Scientist: The target is a helix-turn-helix transcriptional regulator from Streptomyces, possibly just one domain of it. The binder is a nanobody, numbered sequentially along its chain.

Target: MPPVRTSNNRTLRDIAGEAREVIERGVEDPDISPVLIARTLGISVRTLHRSFSTTGESVMALVRRRRLQKAHEDLVQSGDIAKVSEIAARWLFSDASHFIRNFKSIYGATPAAYLRSLKNTRDS

Starting nanobody: QVQLQESGGGLVQAGDSLRLSCAASGRALSKYSIGWFRQAPGKEREFVAGIDLLVGITHYADFVKGRFTISRDNVKNTVYLQMNSLKPEDTAVYYCAAVRIGYDWLKESNYDYWGQGTQVTVSS

Folding the sequences together gives this model.
């Protein structure tokens, strides 16, 4: 009845996948960290970092990217420029300039410009 | 669940223009960006240009330098790559591919769906 799988049989790819699930569940947790993630998975921090070596993105870079994606989802859902600061804060971006720069890097425009483009697309 | 089909490739002379088409079909296309990649003989595949299907924001590789323009037709679910001032070094197989919006569109490994490719040959 118990699962056959043990920590000794987990590949680095398996560990990275499990870490992504932990990150998804804890994306709103301000205390999320490599130590917390590794503890949850029953592995060392070194093993966690090693599992991400092939992804091209560190563990905490992934956390930040997932938070940015959640903020994007909320912005698209609301369509309201007035909610940009509220949504950024919900996803733990305390520095508006940093949020705007990171958003522009991934989505190609500032949040305000992005919402205007979205509105133009929906109105056409 | 996304299918992509390129067309419009061929043999042209240096200085000519050519327009590639990427016909997209499937579910939830507005959740994706379409990117064009190219692969010359003996070289690694490289990003050329991309367009967000939700809001229409575009991205270009530095080597494009305004010679190529990406656009979309929302009614036909087709993405176009207009290639002007073609050079022999633009000779390659061109692929269109789809990546979820919010993922790094420069990373080839993030693209979930790929077309079959269309050959572009530019003679001197």

Where is the site?

Colleague: It is mostly helical, covering the target's R65 to V76 and S105 to T121, and faces the nanobody's CDR2 and CDR3 loops. All the structures and outcomes here are model predictions, not measurements. Each mutant is compared with the baseline, the best design so far.

Scientist: Take L54R with V55T, in CDR2. L54 rests against the target's V76 and L118, and V55 against its Y114, S117 and L118.

Colleague: Predicted binding is essentially unchanged, so neither edit is kept. T55 retains valine's contacts, as suits its similar shape. R54 loses V76, and its backbone hydrogen-bonds to the target's T121, but its charge lies near the target's R122. Gains and costs may cancel.

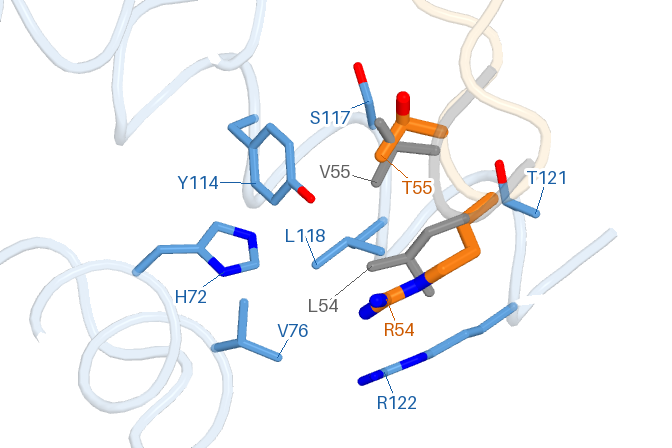
L54R and V55T near the target's Y114, L118, T121 and R122, with old side chains gray, new ones orange and target residues blue. Throughout, dashed lines are the polar contacts of just the one model drawn; the text counts only contacts that most of the models share.

Scientist: What about I57V with Y103Q? I57 in CDR2 touches the target's G108 and Y114, while Y103 in CDR3 lies against its R65.

Colleague: Predicted binding is sharply reduced, and the nanobody has no reliable placement. Both side chains shrink, so lost packing is plausible.

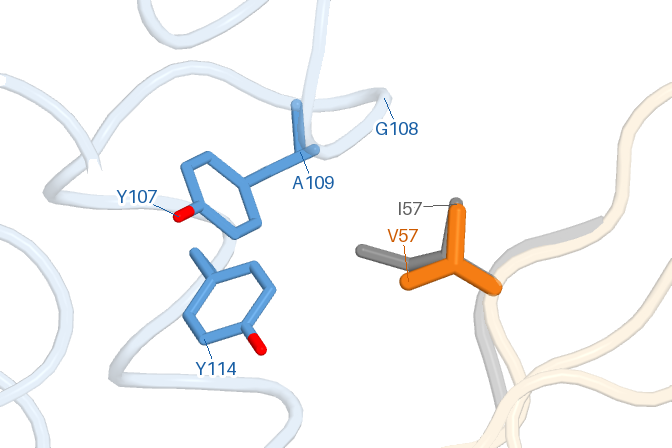
I57V overlaid on the baseline pose, near the target's G108 and Y114.

Scientist: And V55I with K107Y? V55 meets the target's Y114, S117 and L118, and K107 in CDR3 hydrogen-bonds to the backbone of the target's G56.

Colleague: The pair is predicted to impair binding severely, leaving the pose uncertain. Isoleucine may crowd a snug spot, or tyrosine may forfeit lysine's bond.

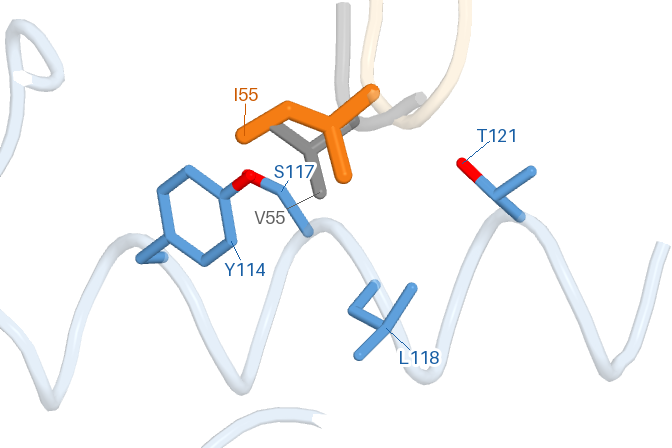
V55I beside the target's Y114, S117, L118 and T121.

Scientist: Consider H59L with Y103W. H59 in CDR2 only grazes the target's Y107 and G108, and Y103 leans on its R65.

Colleague: Predicted binding is reduced, with no dependable new contacts to read. Tryptophan can stack on arginine, but it is bulkier and lacks tyrosine's hydroxyl. H59L could also be responsible.

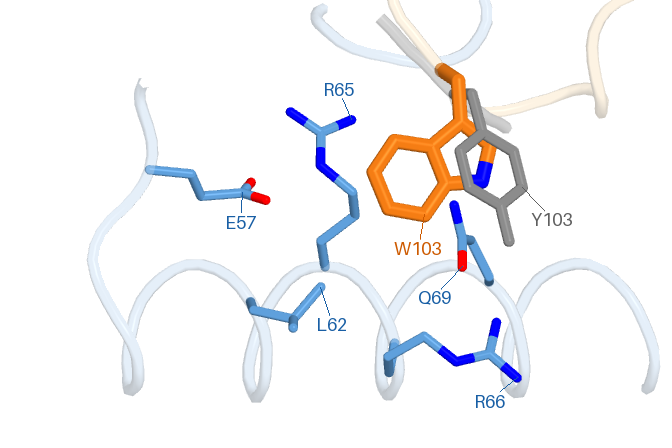
Y103W near the target's R65, R66 and Q69.

Scientist: Suppose Y103W comes with L54R instead, changing the residues that touch the target's R65 and its V76 and L118, respectively.

Colleague: That mutant shows a large reduction in predicted binding and no settled pose. L54R is tolerated alongside V55T, so suspicion leans toward the tryptophan.

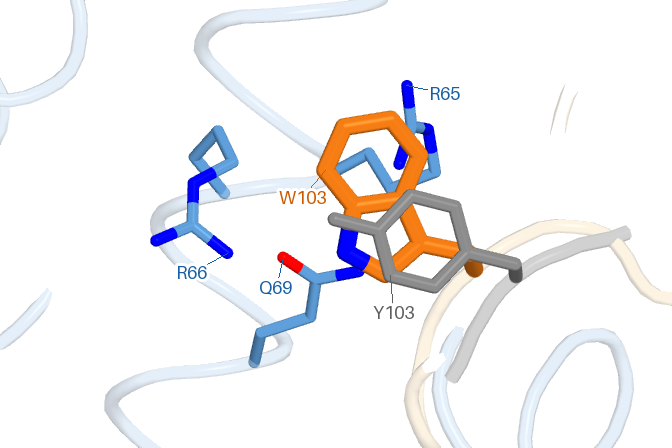
Y103W with the target's R65, R66 and Q69.

Scientist: How about I101P with G102D, in CDR3? I101 contacts the target's Y107, and G102 hydrogen-bonds through its backbone to the target's Q69.

Colleague: Predicted binding is greatly reduced, and the placement is unresolved. Proline restricts the backbone, and aspartate adds a side chain where there is none. Either might distort the loop.

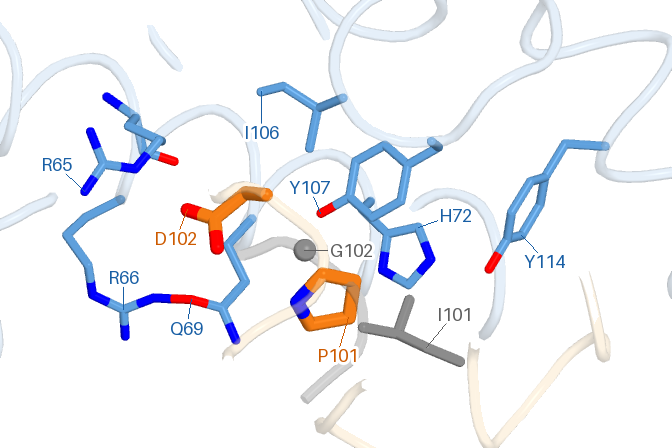
I101P and G102D near the target's Q69, H72 and Y107.

Scientist: What of S33G with L54K? S33 in CDR1 has no consistent target contact, and L54 sits on the target's V76 and L118.

Colleague: They are predicted to impair binding heavily, with no trustworthy pose. Glycine may loosen CDR1, or lysine may fit the nonpolar patch poorly. Charge alone is an incomplete explanation, since one mutant tolerates arginine there.

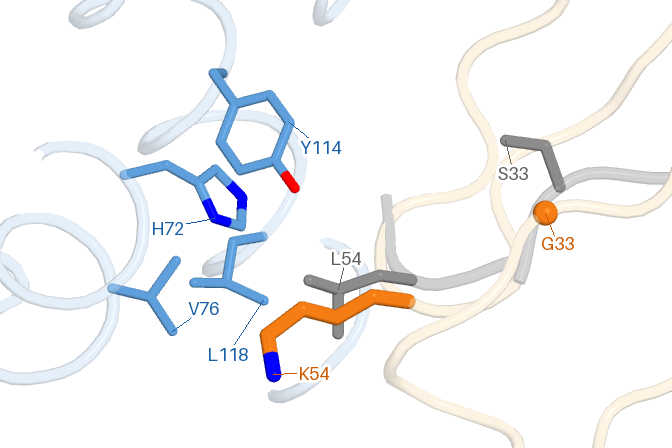
S33G and L54K, with the target's H72, V76, Y114 and L118.

Scientist: Now V55K with K107L. V55 nestles against the target's Y114, S117 and L118, and K107 bonds to the backbone of the target's G56.

Colleague: Again predicted binding is much reduced and the pose is unclear. A long, charged residue may not fit at 55, and leucine's side chain cannot make the hydrogen bond.

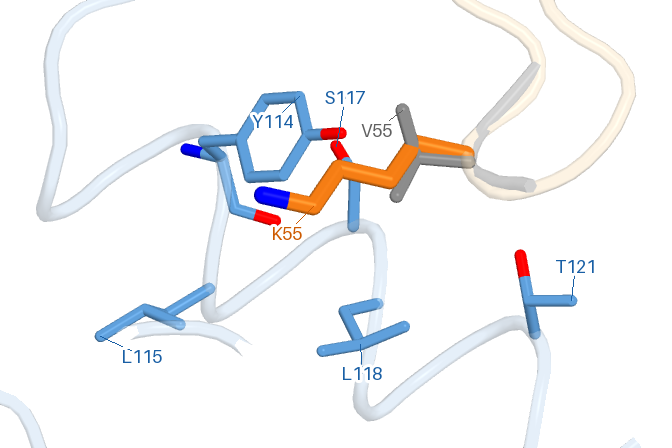
V55K overlaid on the baseline pose, near the target's Y114, S117 and L118.

Scientist: And Y103E with W105S, in CDR3? Y103 covers the target's R65, while W105 brushes its S105 and I106.

Colleague: Predicted binding is reduced, without a credible placement. Glutamate could in principle pair with that arginine, but losing both aromatic rings probably costs more than any attraction repays.

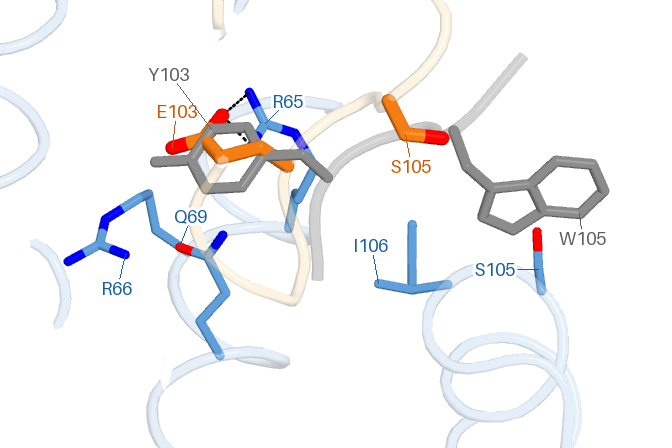
Y103E and W105S near the target's R65, S105 and I106.

Scientist: Take L54I with G102V. L54 touches the target's V76 and L118, and the backbone of G102 bonds to its Q69.

Colleague: The edits are predicted to impair binding strongly, and the complex is poorly defined. Both introduce branching next to the backbone, which may be especially awkward in place of glycine.

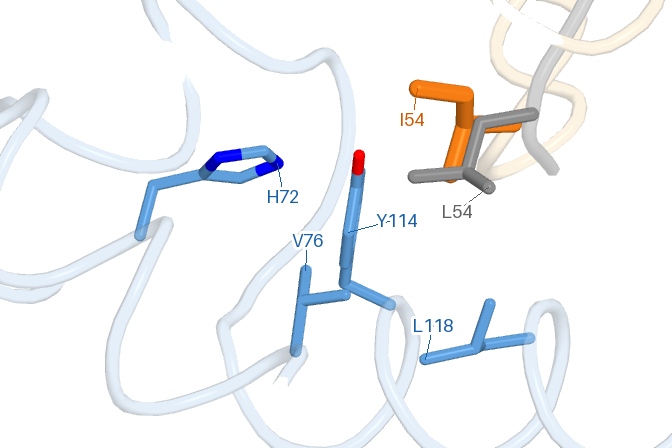
L54I overlaid on the baseline pose, near the target's V76 and L118.

Scientist: What happens with I57S and G102R? I57 lies on the target's G108 and Y114, and G102 supplies the bond to its Q69.

Colleague: Predicted binding is reduced, and no pose is convincing. Serine offers little nonpolar surface, while arginine brings bulk and positive charge toward the region of the target's R65. Either could matter.

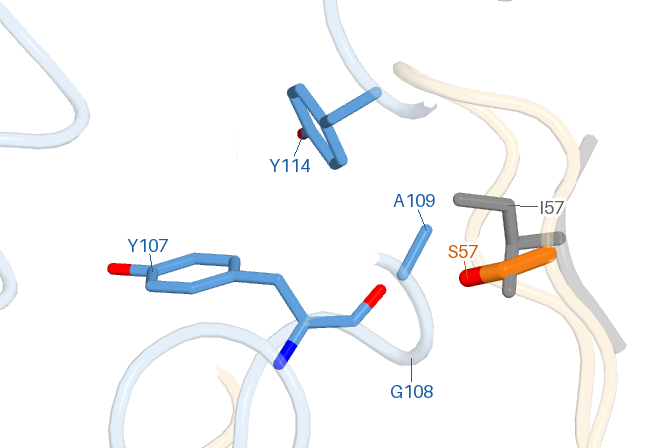
I57S overlaid on the baseline pose, near the target's G108 and Y114.

Scientist: How about D52N with V55T, in CDR2? D52 just reaches the target's Y114, and V55 contacts its Y114, S117 and L118.

Colleague: Predicted binding is greatly improved, and this mutant becomes the baseline. N52 lightly touches the target's Y107 and Y114. T55 keeps the packing and gains a backbone hydrogen bond to the target's T121. V55T brings no net gain with L54R, so removing the charge at 52 may matter, though neither edit is seen alone.

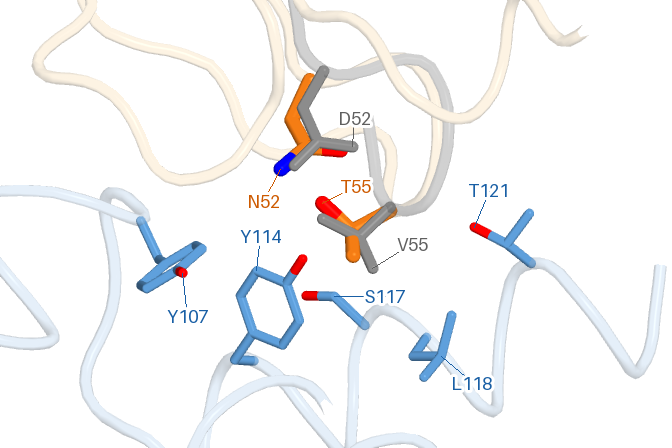
D52N and V55T near the target's Y107, Y114, L118 and T121.

Scientist: From there, consider I57R with G102P. I57 now touches the target's G108, Y114 and S117, and G102 still bonds to its Q69.

Colleague: Predicted binding is sharply reduced, with the placement in doubt. Arginine may be too long and polar for that surface, and proline lacks a backbone NH and limits how the loop bends.

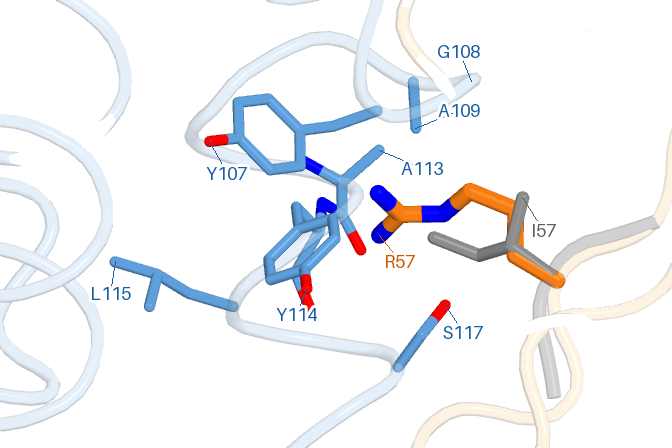
I57R overlaid on the baseline pose, near the target's G108, Y114 and S117.

Scientist: And G56S with R100E? The nanobody's G56, in CDR2, skims the target's T121. R100 in CDR3 has no lasting target contact.

Colleague: This pair is predicted to improve binding, so both edits join the baseline. S56 still only skims that threonine and E100 has no stable contact, so the contacts don't explain it. Loop stiffening or a more favorable overall charge is conceivable.

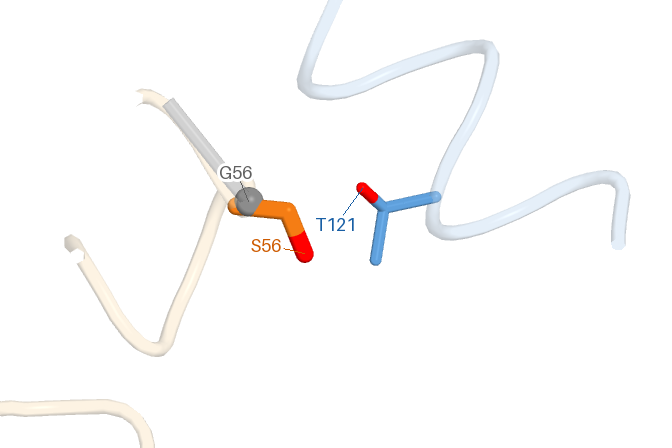
G56S beside the target's T121.

Scientist: What about G102D with Y103W? G102 bonds to the target's Q69, and Y103 now both lies against and hydrogen-bonds to its R65.

Colleague: There is a large reduction in predicted binding, and no reliable pose. Both edits also appear in earlier unfavorable mutants, which suggests this part of CDR3 needs glycine's compactness, tyrosine's ring and hydroxyl, or both.

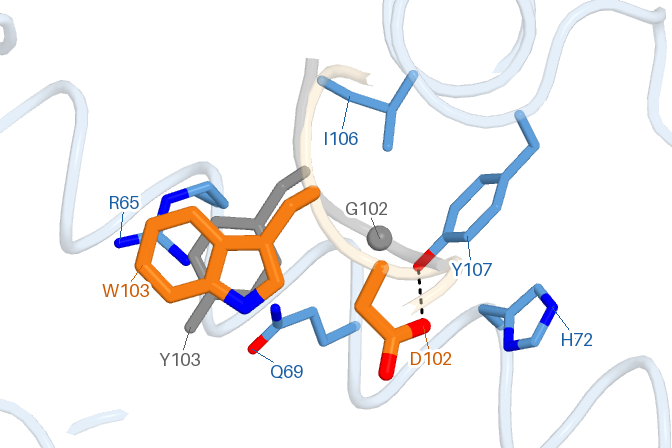
G102D and Y103W near the target's R65 and Q69.

Scientist: Take S33Y with W105F. S33 makes no regular target contact, and W105 grazes the target's S105, I106 and G108.

Colleague: Predicted binding is improved, and both edits are carried forward. F105 sits firmly against the target's I106 and G108, perhaps because the smaller ring fits more closely. Y33 has no consistent target contact, but an indirect contribution remains possible.

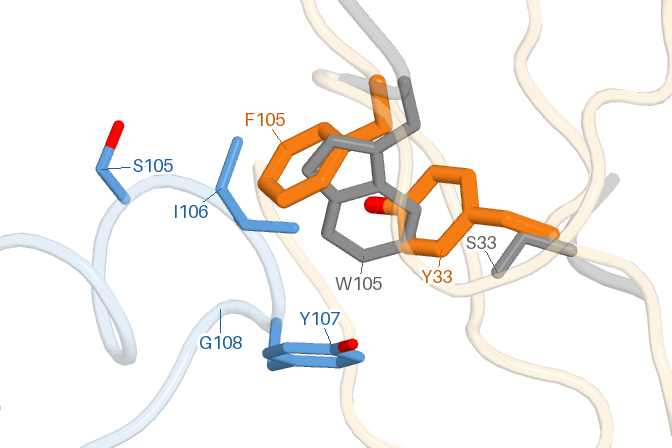
S33Y and W105F, with the target's S105, I106, Y107 and G108.

Scientist: And N52D with S56T? N52 now hydrogen-bonds to the target's Y114, while S56 lightly touches its T121.

Colleague: They are predicted to impair binding greatly, so the baseline stays. D52 loses the bond and only grazes that tyrosine, while T56 remains marginal. Farther off, I57 loses the target's A109, and D104 and F105 lose its I106. This fits a preference for a neutral amide at 52, though S56T may contribute.

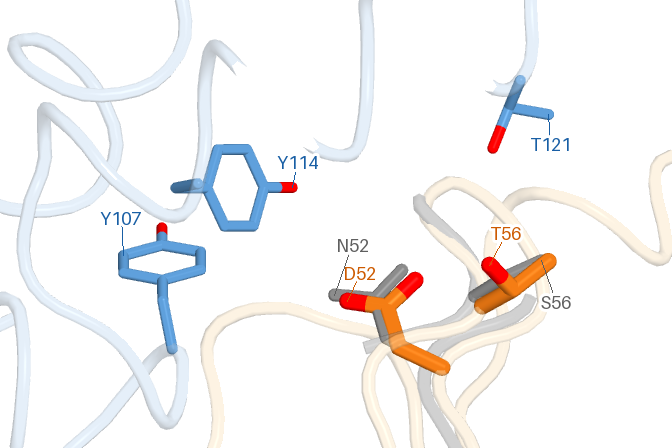
N52D and S56T near the target's Y107, Y114 and T121.

Scientist: Which design is best overall?

Colleague: The one carrying S33Y, D52N, V55T, G56S, R100E and W105F. Its predicted binding is greatly improved over the start, and its modelled interface is confident.

Final nanobody: QVQLQESGGGLVQAGDSLRLSCAASGRALSKYYIGWFRQAPGKEREFVAGINLLTSITHYADFVKGRFTISRDNVKNTVYLQMNSLKPEDTAVYYCAAVEIGYDFLKESNYDYWGQGTQVTVSS

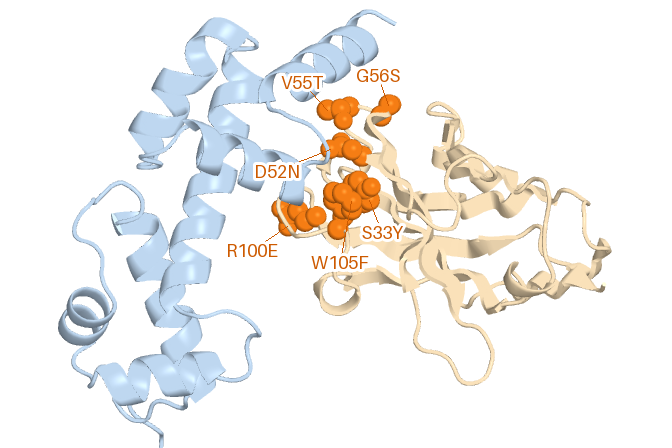
The final complex, with the target pale blue, the binder pale orange and side chains that differ from the start as orange spheres.

Scientist: So what does this target want from a binder?

Colleague: In CDR2, the predictions favor asparagine at 52 to bond with the target's Y114, and a compact threonine at 55 against its Y114, S117 and L118, with a backbone bond to its T121. Leucine at 54 covers the target's L118, and isoleucine at 57 spans its G108, A109, Y114 and S117.

In CDR3, they favor isoleucine at 101 on the target's Y107, glycine at 102 bonding to its Q69, and tyrosine at 103 against its R65. D104 and a phenylalanine at 105 meet the target's I106.

They disfavor aspartate at 52, larger residues at 55, and replacing I57, G102 or Y103. Because every edit comes paired, these preferences for individual positions remain inferences.